# Designing a nanobody against an AsnC/Lrp ligand binding domain

The target is an AsnC/Lrp ligand binding domain-containing transcription regulator from Gammaproteobacteria.

Target sequence: MALLDGTKLNCGVTVFVSIRTNQHTAAWLKKFASVVTDFPEVVEFYRMSGETDYLLRVVVPDIAAYDNFYQRLIEAVDLSDVSSSFAMEQIKYTTSLPLNYA

Starting nanobody, numbered sequentially like the target: QVQLVESGGGLVQPGGSLRLSCAASGFTFSDYDMNWYRQVPGQGLEWVTSILTLGPTFYADSVKGRFTVSRDNPKSTVSLQMNSLKPEDTGVYYCMAMRYTRNAESHWGQGTQVTVSS

Modelled complex:
Amino acid sequence: MALLDGTKLNCGVTVFVSIRTNQHTAAWLKKFASVVTDFPEVVEFYRMSGETDYLLRVVVPDIAAYDNFYQRLIEAVDLSDVSSSFAMEQIKYTTSLPLNYA
Amino acid sequence: QVQLVESGGGLVQPGGSLRLSCAASGFTFSDYDMNWYRQVPGQGLEWVTSILTLGPTFYADSVKGRFTVSRDNPKSTVSLQMNSLKPEDTGVYYCMAMRYTRNAESHWGQGTQVTVSS
Repeated sequence: MALLDGTKLNCGVTVFVSIRTNQHTAAWLKKFASVVTDFPEVVEFYRMSGETDYLLRVVVPDIAAYDNFYQRLIEAVDLSDVSSSFAMEQIKYTTSLPLNYA
Repeated sequence: QVQLVESGGGLVQPGGSLRLSCAASGFTFSDYDMNWYRQVPGQGLEWVTSILTLGPTFYADSVKGRFTVSRDNPKSTVSLQMNSLKPEDTGVYYCMAMRYTRNAESHWGQGTQVTVSS
């Protein structure tokens, strides 16, 4: 499949979801990671250093779809804090890695 | 007490215009994303438009180009300008405030009737 331009397929909404949890057991983390990776809306999932524990990049077609995803997320996992930051403009995007550092 | 009160609905001919307003009280309005939904006869609840806390707007494809959402944080109001109205736009329009916390805080108004008929 050729590289798809998300802006041409569907004027979708990208949301960066910052997650904090006070649950730090290995069992909880394994369940959490499994649950989050099963959401098709989650296209990137990072464990972070600092005050945020995890960062998700979520892609949905509209705000109502995000509201639906959000409800499913908070019902599936017990989270201390969640913050949603809506991406308004994609200023740069590339799949090319910077080879000059190799 | 949290309250959202919609107004401005009514009967209008196809091609006409209406302006809906939603007055909010009992919460910090500027912290909430504001939304319009509609209940169309014979269909479920349909999302129409959203305006985020800092001003960015989103529209359903069915209303894009015809509807304009705006907010006035000092007055704690959100408005929906509806132009080029069609019979398919008939329904009860609801204002909804949403803040994405761990509890998914949302508040709904009582709705205002919009009827588009010749």

The structures and binding effects described here may be plausible, but all are computed rather than measured.

Mutant 1. What does L to F at position 52 do? The binder's L52, in CDR2, rests against F86 on a target strand. Prediction: The modelled interaction gets much weaker, and no reliable pose emerges. The rigid ring may not fit among its present neighbours. The starting design stays.

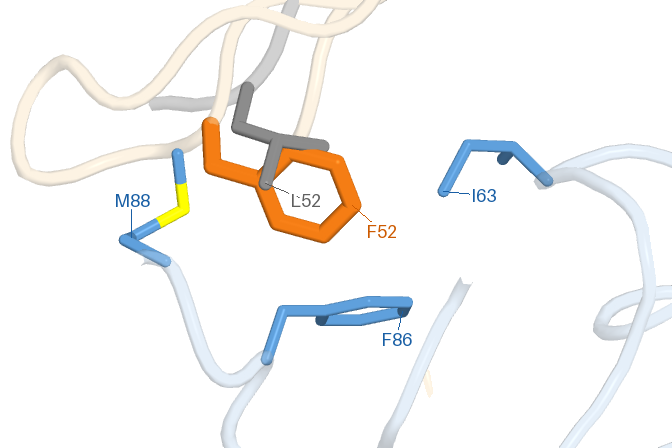
L to F at position 52 near target I63, F86 and M88, with the old side chain gray, the new one orange and target residues blue. Each close-up shows one of several predicted models, with close polar atoms joined by dashes; the text counts only contacts that most of the models share.

Mutant 2. What about S to N at position 50 with Y to F at position 100? The binder's S50 touches target I63. Its Y100, in CDR3, lies against target Y66, D67, Y70 and F86, hydrogen bonding to D67 and, through backbone, to Y70. Prediction: The pair is far inferior by the score, with no dependable placement on the target. Losing the tyrosine hydroxyl could matter, as could crowding at 50.

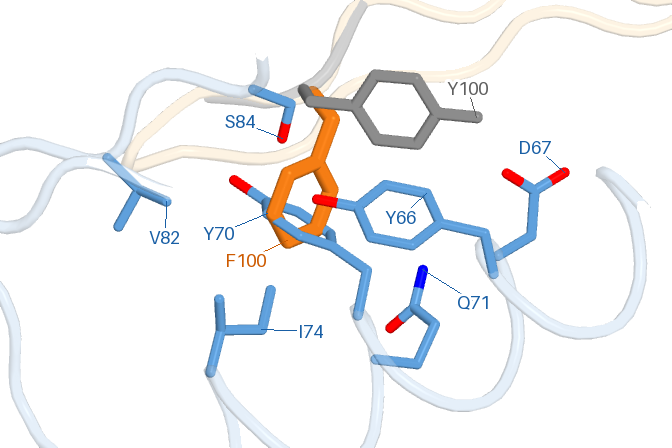
Y to F at position 100, laid onto the earlier design's pose, with target Y66, D67, Y70 and neighbours.

Mutant 3. How does L to M at position 52 fare with Y to N at position 100? The binder's L52 meets target F86, and Y100 reaches from that ring to the target helix carrying Y66, D67 and Y70. Prediction: Again the modelled interaction is much weaker and the pose uncertain. Asparagine probably cannot cover the surface tyrosine does, though methionine may share the blame.

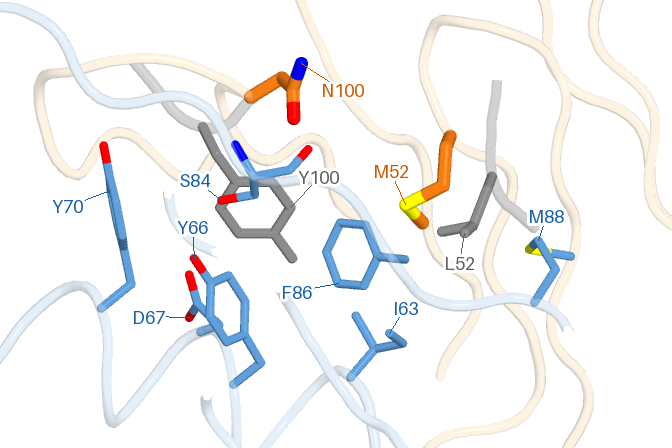
Y to N at position 100 and L to M at position 52, with target residues including Y66, D67, Y70 and F86.

Mutant 4. What follows from A to M at position 104? The binder's A104, in CDR3, touches Y70 and I74 on the target helix. Prediction: The modelled interaction gets stronger, making this the best design so far. M104 keeps target Y70 and trades I74 for D67 and Q71. Its long, flexible side chain likely covers helix surface beyond the reach of a methyl group.

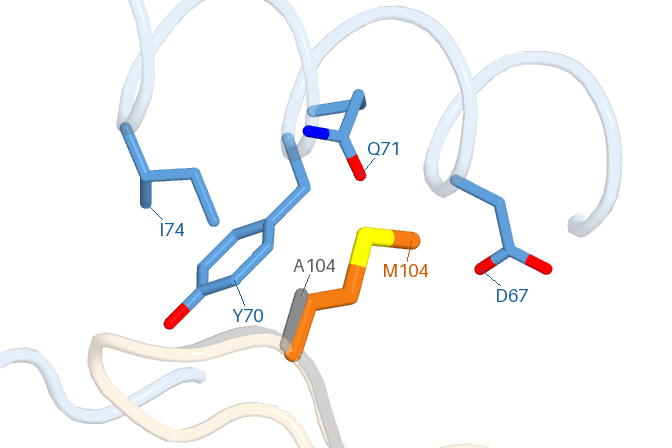
A to M at position 104 beside target D67, Y70, Q71 and I74.

Mutant 5. What if L to F at position 52 comes with F to L at position 58? In CDR2, L52 contacts target F86, while F58 covers target V13, I63 and M88. Prediction: This mutant is superior by the score, and both substitutions are kept. F52 reaches target I63, F86 and M88, and L58 retains its predecessor's partners. Target A64 passes from the binder's W47 to its Y37, and S50 slips away from target I63. Perhaps leucine makes room for the ring that fared badly in mutant 1, although that mutant also lacked M104.

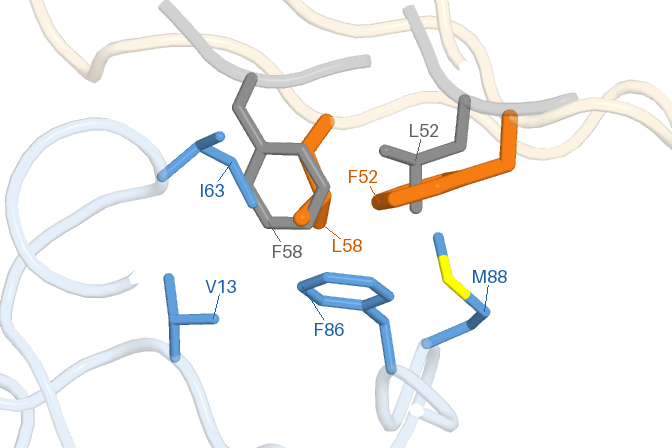
F to L at position 58 and L to F at position 52, with target V13, I63, F86 and M88.

Mutant 6. Does S to A at position 50 matter? The binder's S50 now only grazes target I63. Prediction: The modelled interaction is essentially unchanged, so serine stays. Alanine makes the same faint contact, while the binder's R102 loses touch with target S80. The serine hydroxyl seems to contribute little.

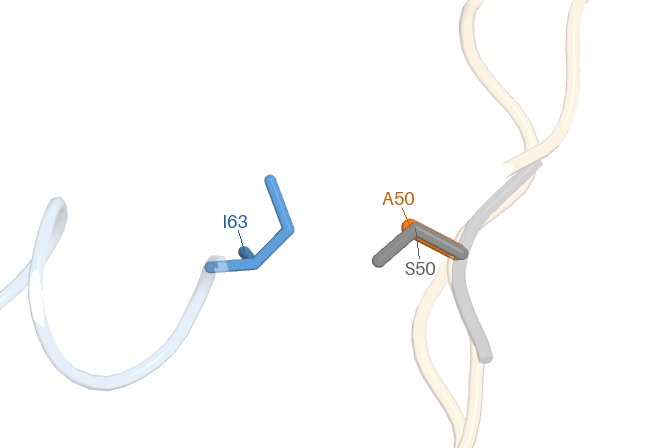
S to A at position 50 next to target I63.

Mutant 7. What comes of F to I at position 52 plus N to W at position 103? The binder's F52 contacts target I63, F86 and M88, whereas N103 just brushes target I74. Prediction: The score is about level, and neither substitution is kept. I52 holds only target F86, and W103 stays marginal despite its size. The binder's S50 and P56 pick up target I63 and F86, respectively, which may offset losses that include Y37 leaving target A64 and L58 leaving target M88.

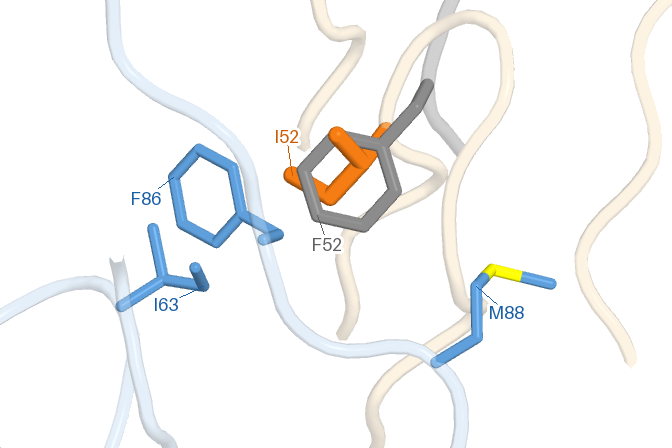
F to I at position 52 with target I63, F86 and M88.

Mutant 8. How about F to V at position 52 and M to N at position 104? The binder's F52 sits against target I63, F86 and M88, and M104 against target D67, Y70 and Q71. Prediction: A much weaker modelled interaction results, without a trustworthy pose. Both side chains shrink and one turns polar, plausibly removing hydrophobic cover in two places, but their effects cannot be separated.

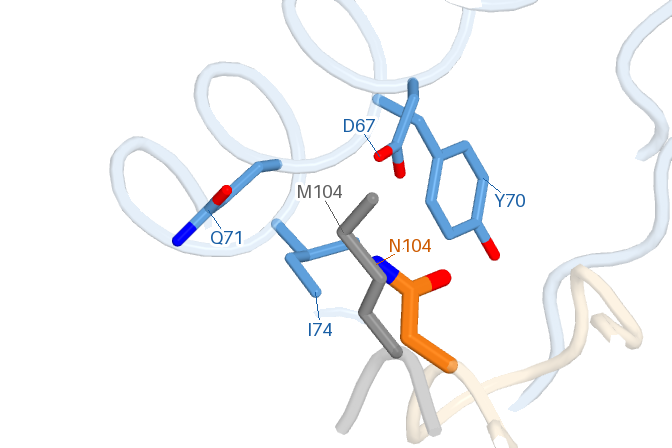
M to N at position 104 with target D67, Y70, Q71 and I74.

Mutant 9. What happens with L to I at position 58 and T to N at position 101? The binder's L58 touches target V13, I63 and M88, and T101 makes a backbone hydrogen bond to target Y70. Prediction: The modelled interaction holds roughly steady, and the best design so far stands. I58 retains only target I63, at no evident overall cost. N101 preserves the hydrogen bond, as is reasonable for a bond made through backbone.

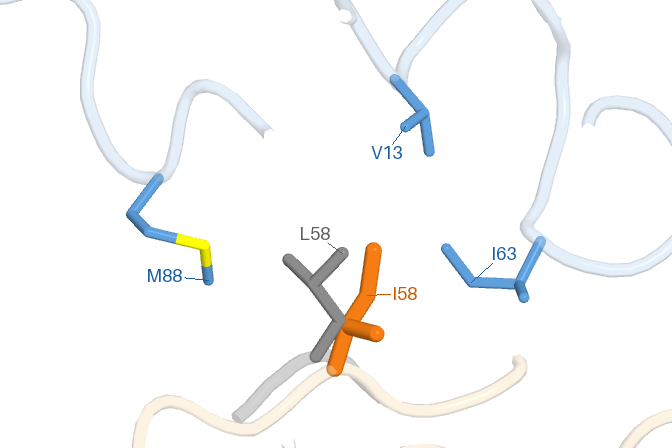
L to I at position 58 with target V13, I63 and M88.

Mutant 10. What is the effect of S to R at position 50? The binder's serine makes only glancing contact with target I63. Prediction: Arginine is far inferior by the score. It does press against target I63 and form a salt bridge with target D67. However, the binder's W47 loses target D62, and Y100 loses its backbone hydrogen bond to target Y70. The bulky side chain seems to disturb more than its charge pair repays.

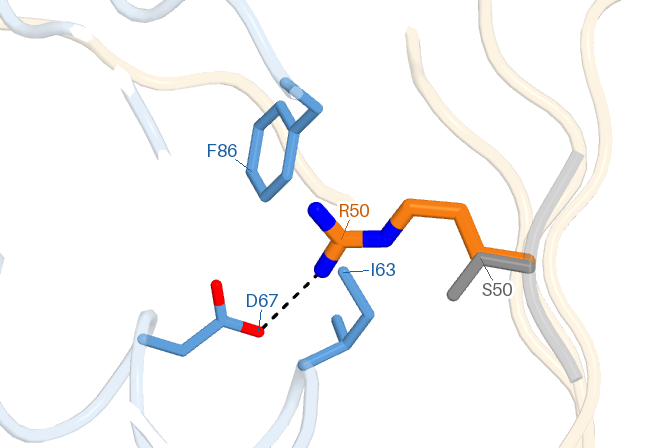
S to R at position 50 with target I63, D67 and F86.

Mutant 11. What does Y to N at position 100 do alone? The binder's Y100 now contacts target Y66, D67, Y70, S84 and F86, with both its hydrogen bonds in place. Prediction: The modelled interaction weakens sharply, and no convincing pose remains. This time the loss belongs to one substitution. Asparagine can hydrogen bond, but it presumably lacks the reach and broad face needed among the target's aromatic residues.

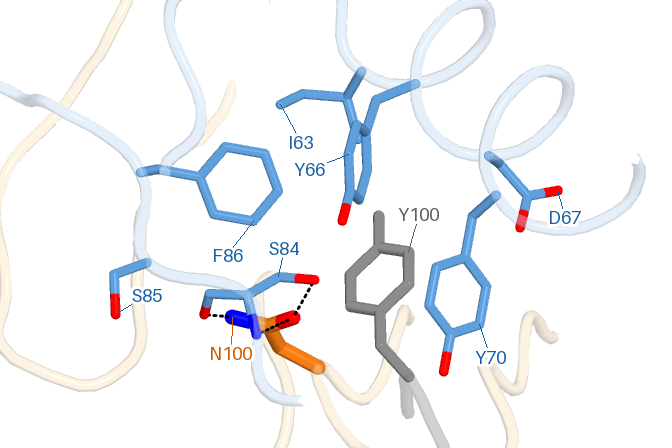
Y to N at position 100 with target residues including Y66, D67, Y70 and F86.

Mutant 12. How do S to T at position 50 and R to V at position 102 combine? The binder's S50 skims target I63, while R102 rests on target S80 and hydrogen bonds to its backbone. Prediction: Together they strengthen the modelled interaction, and both carry forward. T50 remains a marginal contact. V102 gives up the hydrogen bond but lies along target L79, S80 and D81. A compact nonpolar group may suit this spot, though neither substitution is tested alone.

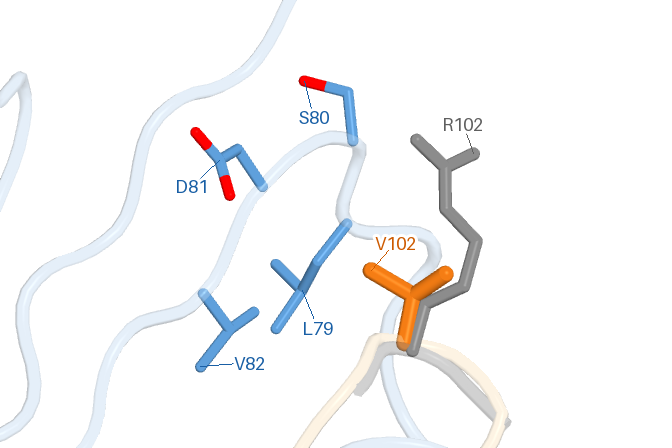
R to V at position 102 with target L79, S80, D81 and V82.

Mutant 13. What about N to P at position 103? The binder's N103 has only a slight contact with target I74. Prediction: Proline is superior by the score and joins the best design so far. It hardly touches the target either, but its neighbours shift. The binder's V102 gains target I74, and M98 takes over from M104 against target D67. Proline restricts the backbone, so it may favour a CDR3 shape that fits the helix.

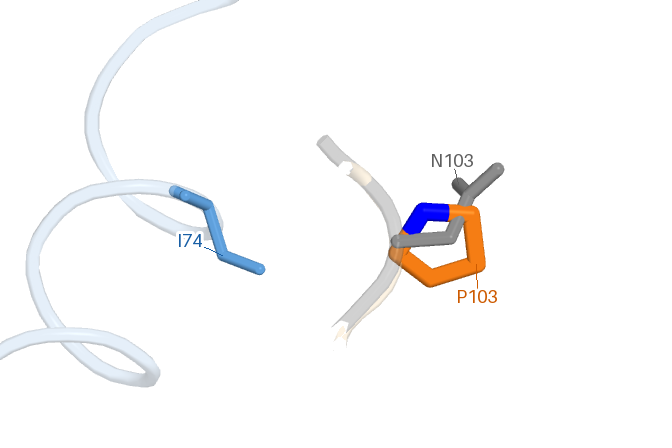
N to P at position 103 near target I74.

Mutant 14. What does P to L at position 56 bring? The binder's P56, in CDR2, leans on M88 in a target loop. Prediction: The modelled interaction gets weaker, so proline stays. L56 still meets target M88, while the binder's M98 loses target D67. Proline may help shape CDR2, but the local contacts do not explain the drop.

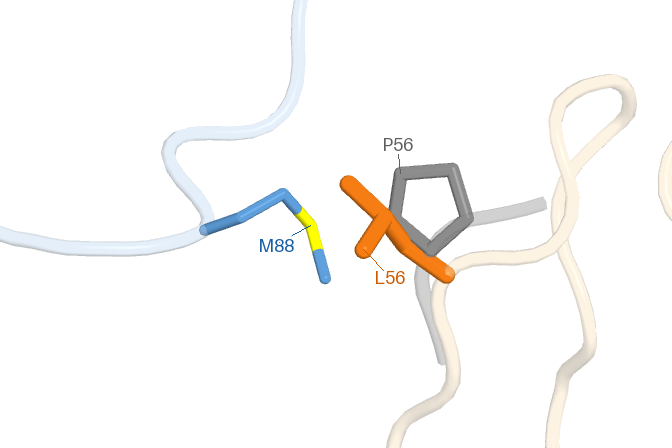
P to L at position 56 beside target M88.

Mutant 15. And V to P at position 102? The binder's V102 now sits against target I74. Prediction: By the score this mutant is inferior, and it is set aside. P102 contacts target L79 instead of I74. Two consecutive prolines may constrain the loop in a way that costs the helix contact.

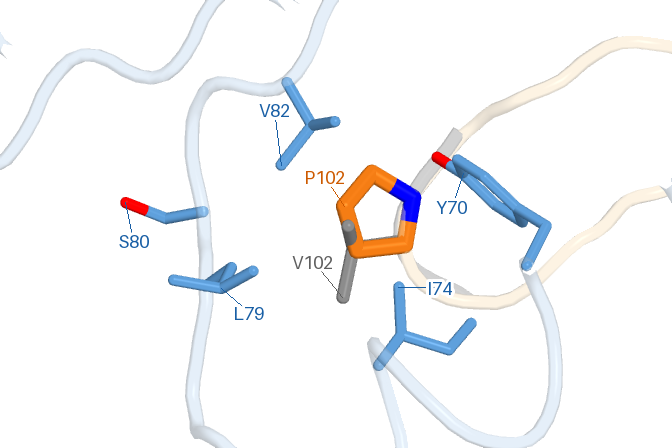
V to P at position 102 with target residues including Y70, I74 and L79.

Mutant 16. Where do T to L at position 57 and Y to F at position 100 lead? The binder's T57 grazes target M88. Y100 contacts target Y66, D67, Y70, S84 and F86 and hydrogen bonds to D67 and Y70. Prediction: The modelled interaction weakens, and neither is adopted. L57 stays peripheral. F100 keeps most contacts and the backbone bond, but loses target S84 and the hydrogen bond to D67, while the binder's V102 leaves target I74. The missing hydroxyl is a likely cause, consistent with mutant 2, though both mutants carry a second substitution.

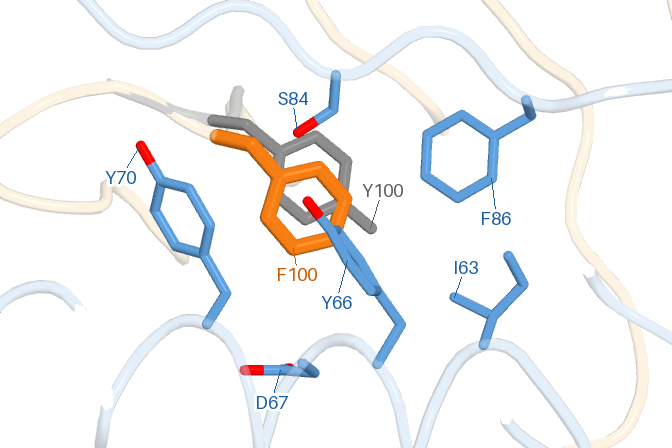
Y to F at position 100 with target residues including Y66, D67, Y70, S84 and F86.

Mutant 17. What results from F to L at position 52 with M to L at position 104? At this stage the binder's F52 touches target F86 and M88, and M104 touches target Y70 and Q71. Prediction: The pair scores as inferior, leaving the best design so far in place. Both leucines keep those partners, though the binder's Y100 loses target S84. Leucine may fill one or both sites less snugly, but the contacts say little about why.

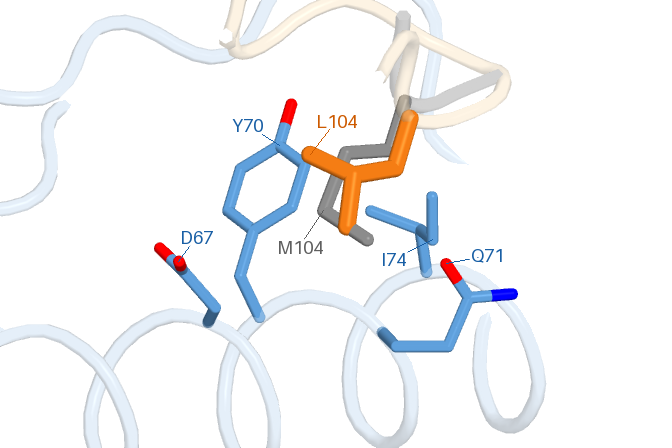
M to L at position 104 with target D67, Y70, Q71 and I74.

Mutant 18. How does L to M at position 58 compare? The binder's L58 nestles against target V13, I63 and M88. Prediction: There is no appreciable change in the modelled interaction, and leucine stays. M58 reaches the same residues, suggesting that this patch accepts more than one medium-sized hydrophobic side chain.

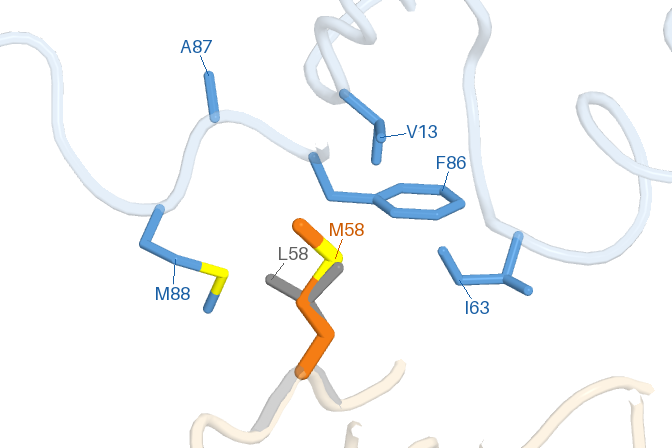
L to M at position 58 with target residues including V13, I63 and M88.

The best design overall is mutant 13, which has a confidently modelled interface and is far superior to the start by the score. It carries S to T at position 50, L to F at 52, F to L at 58, R to V at 102, N to P at 103 and A to M at 104.

Final sequence: QVQLVESGGGLVQPGGSLRLSCAASGFTFSDYDMNWYRQVPGQGLEWVTTIFTLGPTLYADSVKGRFTVSRDNPKSTVSLQMNSLKPEDTGVYYCMAMRYTVPMESHWGQGTQVTVSS

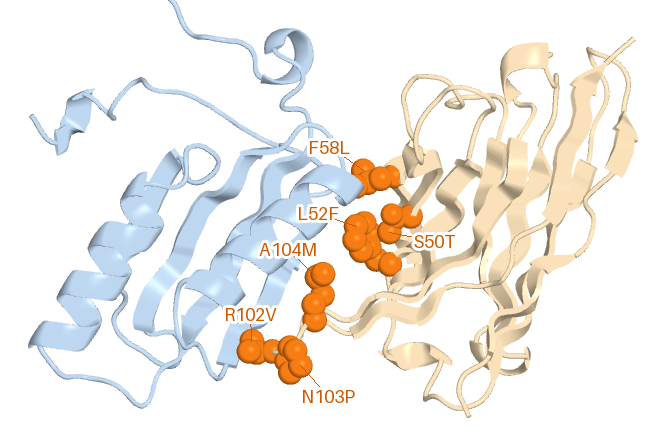
The final complex, with the target pale blue, the binder pale orange and side chains that differ from the start shown as orange spheres.

So what does this target want? The predictions favor tyrosine at binder position 100, with its ring among target Y66, Y70 and F86 and its hydroxyl available to D67. Along the same target helix, they favor methionine at 104 against Y70 and Q71, and proline at 103, probably for loop shape. Valine at 102 covers target I74, and position 101 supplies a backbone hydrogen bond with either threonine or asparagine.

Over target V13, I63, F86 and M88, the predictions favor hydrophobic CDR2 residues chosen together: phenylalanine at 52 with leucine or methionine at 58, and proline at 56. Isoleucine is tolerated at 52 or 58 in the pairs tried. Position 50 does best small, while framework residues Y37 and W47 cover target D62 to A64.

The predictions argue against asparagine at 100, leucine at 56, proline at 102 next to P103, and phenylalanine at both 52 and 58 in the starting design. They also disfavor arginine at 50, even though it forms a salt bridge.